# Side-chain recognition between a nanobody and a guanylate cyclase-related protein

The starting design was a 126-residue nanobody set against a largely helical face of a guanylate cyclase-related protein from Reinekea. The target sequence may represent a single domain.

Target: MLGIIFTELAEYSIDKVGLEQWNRALAELQLSSHGAYTTGQRYNDDEAMRVFGWLHATTGQTVRGLLNEFGCRLFDTLRQRTLNNYMVDTDFANFLKHIDKTTHDKVRSYFPGSSPPNFQVLDTEGGLVMHYQSDRRLCFLAEGLIEASAEFYKKNITLNHTICMHEGADHCEIIVLIDD

Starting design: QVQLVESGGGLVQAGDSLRLSCAASGRTSSIKGTAWFRQAPGKEREFVAAIRFKFDLTYYADSVRGRFTISKDNAKNTVNLRMNSLKSEDTAIYYCAAGVRRFYYSPNREENYDYWGQGTQVTVSS

Predicted starting complex, target first:
Amino acid sequence: MLGIIFTELAEYSIDKVGLEQWNRALAELQLSSHGAYTTGQRYNDDEAMRVFGWLHATTGQTVRGLLNEFGCRLFDTLRQRTLNNYMVDTDFANFLKHIDKTTHDKVRSYFPGSSPPNFQVLDTEGGLVMHYQSDRRLCFLAEGLIEASAEFYKKNITLNHTICMHEGADHCEIIVLIDD
Amino acid sequence: QVQLVESGGGLVQAGDSLRLSCAASGRTSSIKGTAWFRQAPGKEREFVAAIRFKFDLTYYADSVRGRFTISKDNAKNTVNLRMNSLKSEDTAIYYCAAGVRRFYYSPNREENYDYWGQGTQVTVSS
């Protein structure tokens, strides 16, 4: 997982619990960088999940809610990093359908040997169906990214998470209904 | 159109508790989150607390963390601020603010809120 994602996670965590509690978290969680992440470096994905687990334990807020909100926050950072050209020349549905290719090309070109999540997006009545599979099990973060991208394209959507890896499945199925 | 009305302000002694309420009317289904800001005399308005409705996600300024609790009452369609262990430094006009956008990445920024109440005075005597 990229260092910029961990920089955003540190800032998110400080907003949630304050700097004093975050400094305690750095000591307790034994994070490899002690909270000082380098943008181009790759870090262990388990560190992110340990931070979210600690945020849950500290605030009582659900891991799903924390991951969703962080996904919304991360969207703007990722949009700026991609130079915004692709997003402004397409629409919401096409953006989601090509997210797998866009993610692979971008990540592979900057960080050879990385394993991006697997997305497949298909048309369905009233919207899209997304199949998500990743060892990271970050489907709730993906929900936040989808919702943030819908707002960027000024689309009202409903998400139905019909199959979930957090409930024992081998993948997630997320139905995105587009309200016009 | 959304209108916000604050209530529950008053004069209290240091160490006391107060409960502020923010009642919303109009197109309230469009509200995605609510925050409290405050302004002491001669100072800039500052963030106090926020709640985002989708997952009841809360934020607090460092000066109030552990003392204040923000919550939503769905039955009454109000957002409440329970203020415990009040200090003279908490003396201010308290404003309720509501936003209609999901991307409140910085809950402490006033420009992220679309509607504002007129404020309620809280005075804490030492």

All structures and binding effects described here came from calculation rather than experiment. Numbering runs sequentially along each chain, not by an antibody scheme.

In the binder's CDR2 loop, Arg52 and Lys54 formed salt bridges with target Glu69 and Glu147, respectively. Binder Phe55 and Leu57 lay around target Gly65, while binder Thr58, Tyr59 and framework Arg65 together engaged target Asp15 to Val17. From CDR3, Arg102 and Phe103 met target Glu151, and Tyr105 rested against target Arg73 and Asp76.

(1) T58L left predicted binding about the same, and the starting sequence remained the working design. Leucine gave up the binder threonine's side-chain hydrogen bond to target Gln61 but kept the backbone bonds to target Lys16 and Gln61. The hydroxyl therefore seemed dispensable.

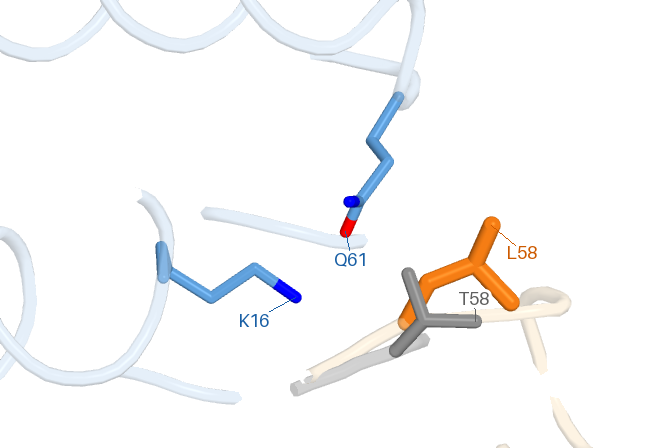
T58L beside target Lys16 and Gln61, with the old side chain gray, the new one orange and target residues blue. Each close-up shows one of several predicted models, with close polar atoms joined by dashes; only those that persist from model to model count as bonds in the text.

(2) R52Y/T58I/F103L was predicted to impair binding and was set aside. The binder lost the salt bridge from position 52 to target Glu69 and the contacts of position 103 with target Ala148 and Glu151, while Ile58 kept its backbone bonds. New contacts from binder Arg102 to target Asn68 and Cys72 apparently did not compensate, but no single substitution could be blamed.

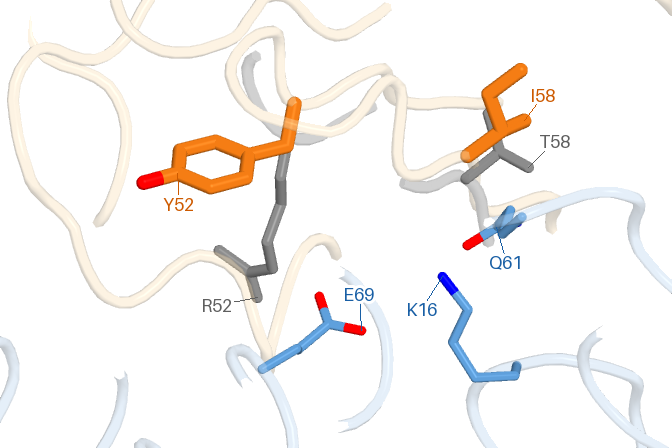
T58I and R52Y with target Lys16, Gln61 and Glu69.

(3) With F103K, predicted binding was essentially unchanged, so the working design stood. The CDR3 phenylalanine had leaned on target Ala148 and Glu151, whereas lysine made a backbone hydrogen bond to Glu151. An aromatic ring did not appear essential here.

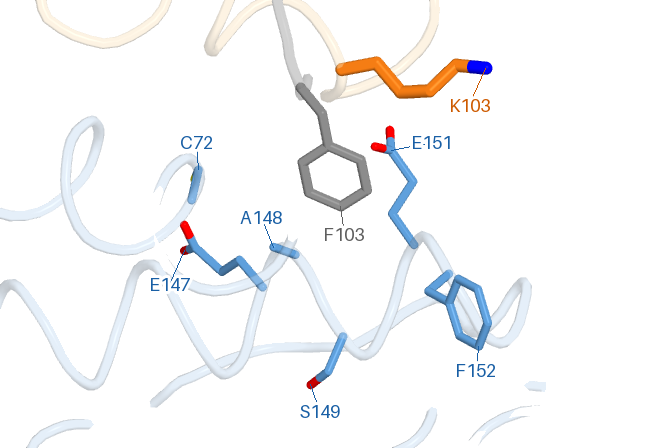
F103K with target Cys72, Glu147 to Ser149, Glu151 and Phe152.

(4) F55L was predicted to impair binding severely and was discarded. Binder Phe55 had covered target Arg64, Gly65 and Asn68, and with leucine the complex could not be modelled reliably. Glycine leaves a helix backbone exposed, and a flat ring plausibly covered that patch better than a branched chain could.

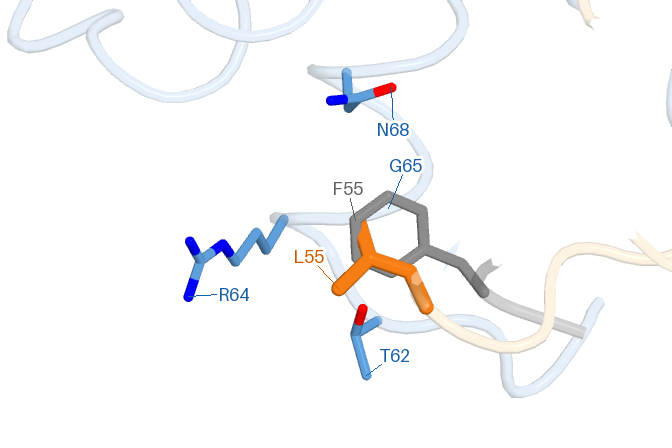
F55L near target Thr62, Arg64, Gly65 and Asn68.

(5) The next candidate, R52S, was predicted to improve binding and became the working design. Serine only grazed target Glu69, abandoning the salt bridge, while binder Arg102 gained a hydrogen bond to target Asn68. The ion pair may not have repaid the cost of confining and desolvating a long, charged side chain.

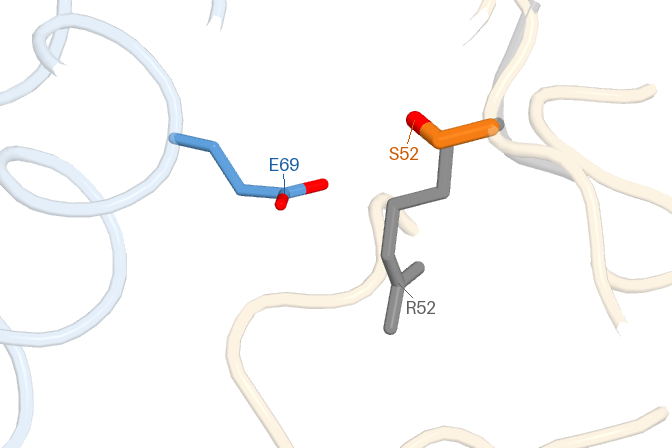
R52S opposite target Glu69.

(6) S106E was predicted to impair binding and was not kept. The CDR3 serine had brushed target Asp15 and Arg73, but glutamate found no stable partner, and binder Tyr59 lost its contact with Asp15. A negative charge was probably unwelcome near the target's acidic residues.

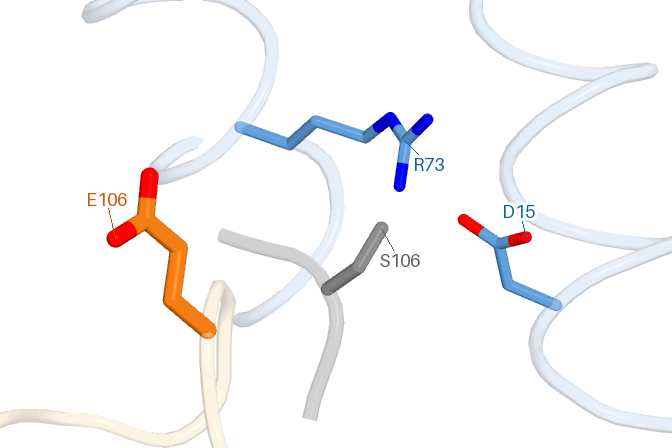
S106E with target Asp15 and Arg73.

(7) At the same position, S106R was predicted to improve binding and joined Ser52 in the working design. Reaching farther than serine, arginine formed a salt bridge with target Glu8 and lay along target Arg73. The acidic surroundings presumably outweighed repulsion between the two arginines, consistent with the opposite result for glutamate.

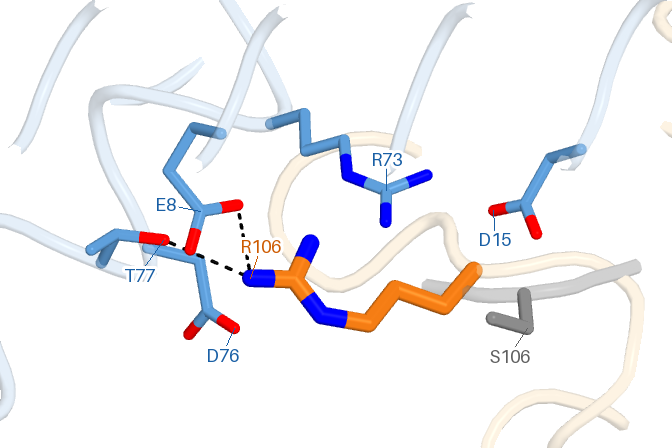
S106R among target Glu8, Asp15, Arg73, Asp76 and Thr77.

(8) For F55Y/T58I/R106N, the prediction was greatly impaired binding, and the candidate was dropped. Binder Tyr55 covered the same target residues as phenylalanine, and Ile58 made backbone bonds to target Lys16 and Gln61. Binder Asn106, however, had no lasting contact in place of the bridge to target Glu8. That loss was a likely contributor, though a penalty from the tyrosine hydroxyl could not be excluded.

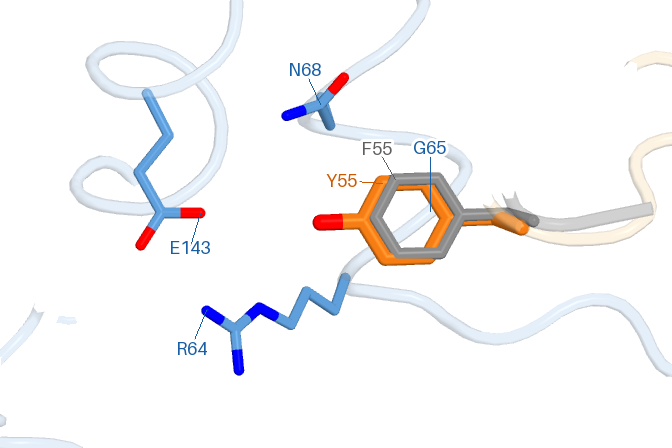
F55Y with target Arg64, Gly65, Asn68 and Glu143.

(9) T58L/Y105H/P107Y made no clear difference to predicted binding and was not adopted. Binder Leu58 again bonded through its backbone, and His105 sat more fully against target Arg73 than tyrosine had. Binder Tyr107 hydrogen-bonded to target Asp15, where proline had lacked a steady partner. The added contacts brought no evident net benefit.

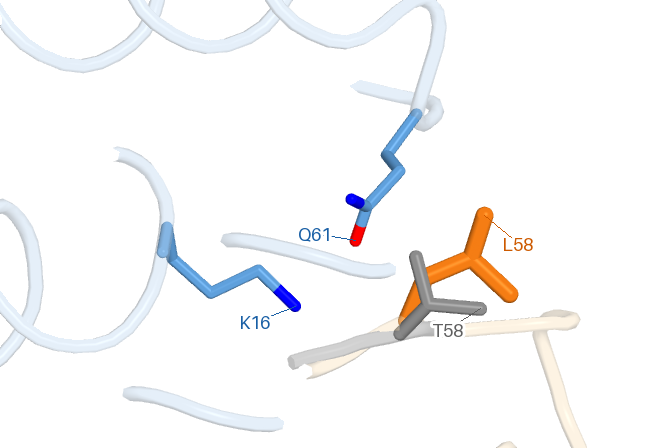
T58L next to target Lys16 and Gln61.

(10) Binding was predicted to be impaired by S52K/F103Y/R106Y, so the working design was retained. Binder Lys52 restored a salt bridge to target Glu69, but Tyr106 forfeited the one to target Glu8. Binder Tyr103 stayed on target Ala148 and Glu151 while losing the phenylalanine's contacts with target Phe75 and Phe152. The result agreed with the earlier preferences at 52 and 106 without isolating either.

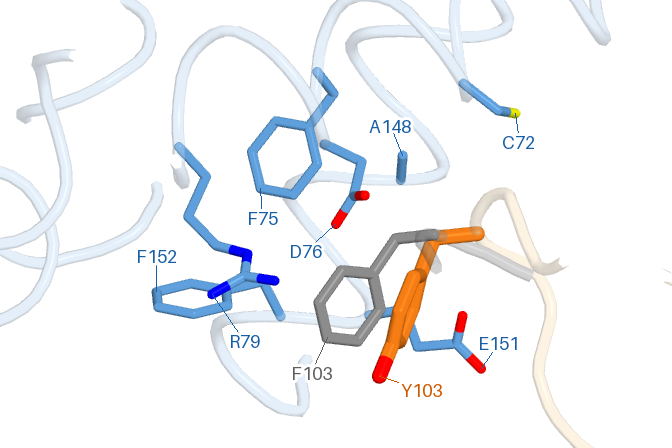
F103Y with target Cys72, Phe75, Asp76, Arg79, Ala148, Glu151 and Phe152.

(11) L57V was predicted to impair binding sharply and was rejected. The shorter side chain still met target Gly65 and Glu69 but no longer reached target Gln61. Nearby, binder Tyr59 gained contact with target Tyr12 but lost its packing against target Asp15 and Glu69. Valine was probably too small to fill the site and support this neighbor.

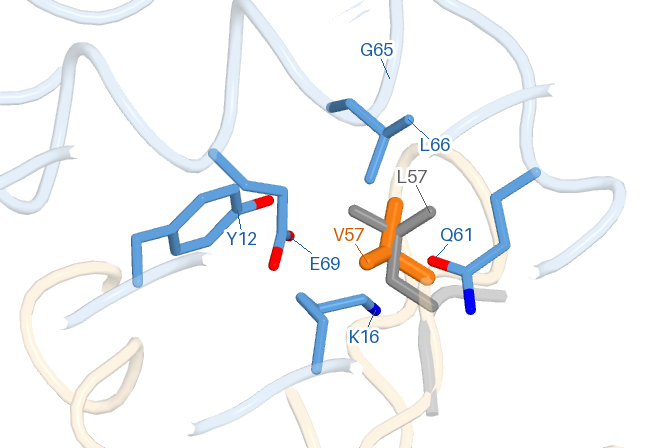
L57V with target Tyr12, Lys16, Gln61, Gly65, Leu66 and Glu69.

(12) S52L/K54R/L57F was predicted to improve binding, and all three substitutions entered the working design. Binder Leu52, like serine, only skimmed target Glu69, and Arg54 preserved the bridge to target Glu147 despite lying near target Arg64. Binder Phe57 added target Leu66 to the leucine's contacts. Binder Tyr59 and Asn108 gained hydrogen bonds to target Lys16 and Asp15, respectively, while Thr58 lost its bonds and Tyr59 its packing on target Glu69. Fuller hydrophobic contact at 57 was an attractive explanation, but that substitution was not tested alone.

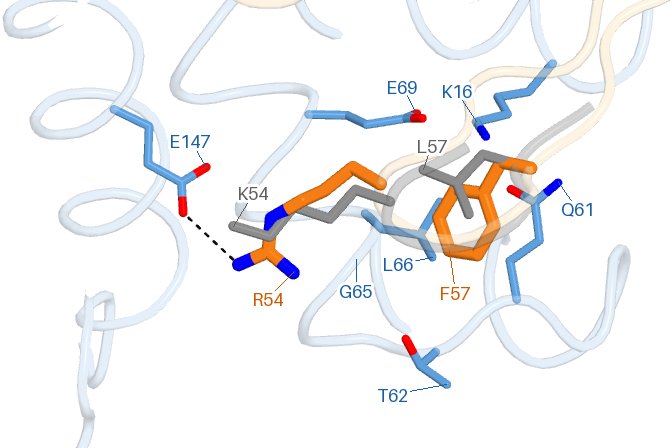
L57F and K54R with target Lys16, Gln61, Thr62, Gly65, Leu66, Glu69 and Glu147.

(13) F57Q was predicted to impair binding greatly, and phenylalanine stayed. Glutamine hydrogen-bonded to the backbone of target Gly65 but lost touch with target Leu66. Other binder contacts also lapsed, including the hydrogen bonds from Tyr59 to target Lys16 and from Arg106 to target Thr77. Taken with valine, this suggested that the site needed both bulk and nonpolar character.

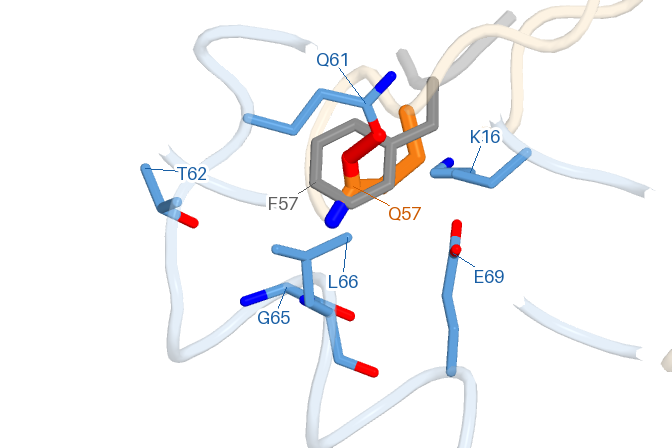
F57Q with target Lys16, Gln61, Thr62, Gly65, Leu66 and Glu69.

(14) Predicted binding held roughly level with Y105G, which was not carried forward. The binder's tyrosine had by now only glanced off target Arg73, and glycine bonded to that residue through its backbone. Binder Arg106 gained a salt bridge to target Asp76, while Phe103 lost its contacts with target Ala148 and Glu151. Gains and losses within CDR3 may have cancelled.

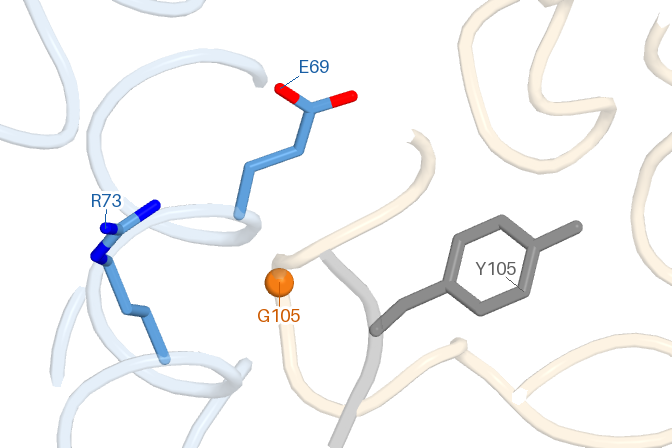
Y105G near target Glu69 and Arg73.

(15) N108I had little effect on predicted binding, and asparagine was retained. A hydrogen bond to target Asp15 gave way to nonpolar contact with the same residue, and binder Phe103 again withdrew from target Ala148 and Glu151. Neither of the lost interactions appeared decisive.

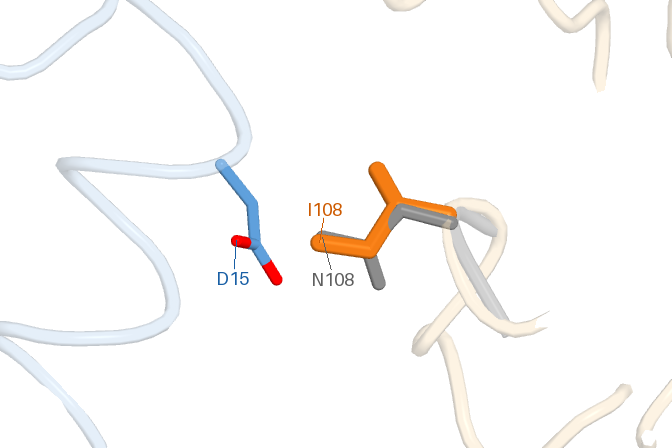
N108I beside target Asp15.

(16) Y104E was predicted neither to improve nor to impair binding appreciably, leaving the working design unaltered. The binder's tyrosine had rested on target Asp76, whereas glutamate paired with target Arg79. Meanwhile binder Arg106 lost a salt bridge to target Glu11, so one ion pair may simply have offset another.

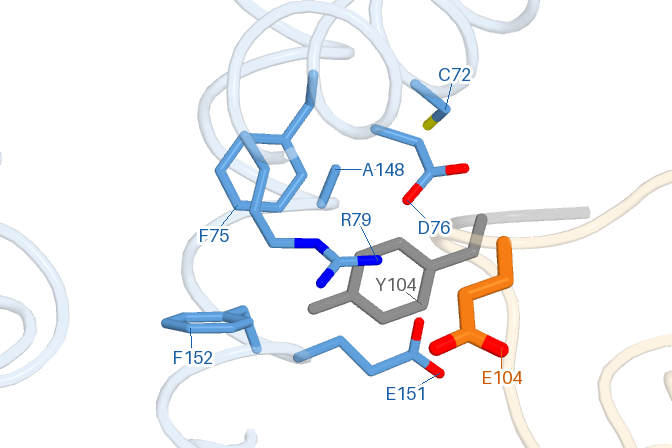
Y104E with target Cys72, Phe75, Asp76, Arg79, Ala148, Glu151 and Phe152.

The best design was candidate 12, which differed from the start by R52L/K54R/L57F/S106R. Its interface was modelled with confidence, and it was predicted to bind far better than the starting nanobody.

Final design: QVQLVESGGGLVQAGDSLRLSCAASGRTSSIKGTAWFRQAPGKEREFVAAILFRFDFTYYADSVRGRFTISKDNAKNTVNLRMNSLKSEDTAIYYCAAGVRRFYYRPNREENYDYWGQGTQVTVSS

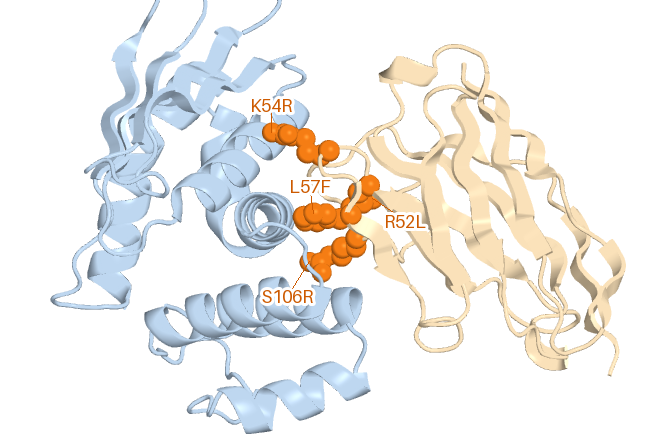
The whole final complex, with the target pale blue, the binder pale orange and side chains that differ from the start as orange spheres.

Overall, the predictions favored large nonpolar side chains over the target helix around Gly65: phenylalanine at binder position 55, and phenylalanine or leucine at 57. They also favored arginine at 106, facing target Glu8 and Glu11, and an uncharged serine or leucine at 52 despite the nearby target Glu69. A basic residue at binder position 54 paired with target Glu147, and binder Tyr59, Arg65 and Arg102 supported the interface, although the need for these was not tested. Binder positions 58, 103, 104, 105 and 108 tolerated the single substitutions tried without gaining from them. The choices to avoid were leucine at 55, a short or polar residue at 57, and an acid at 106.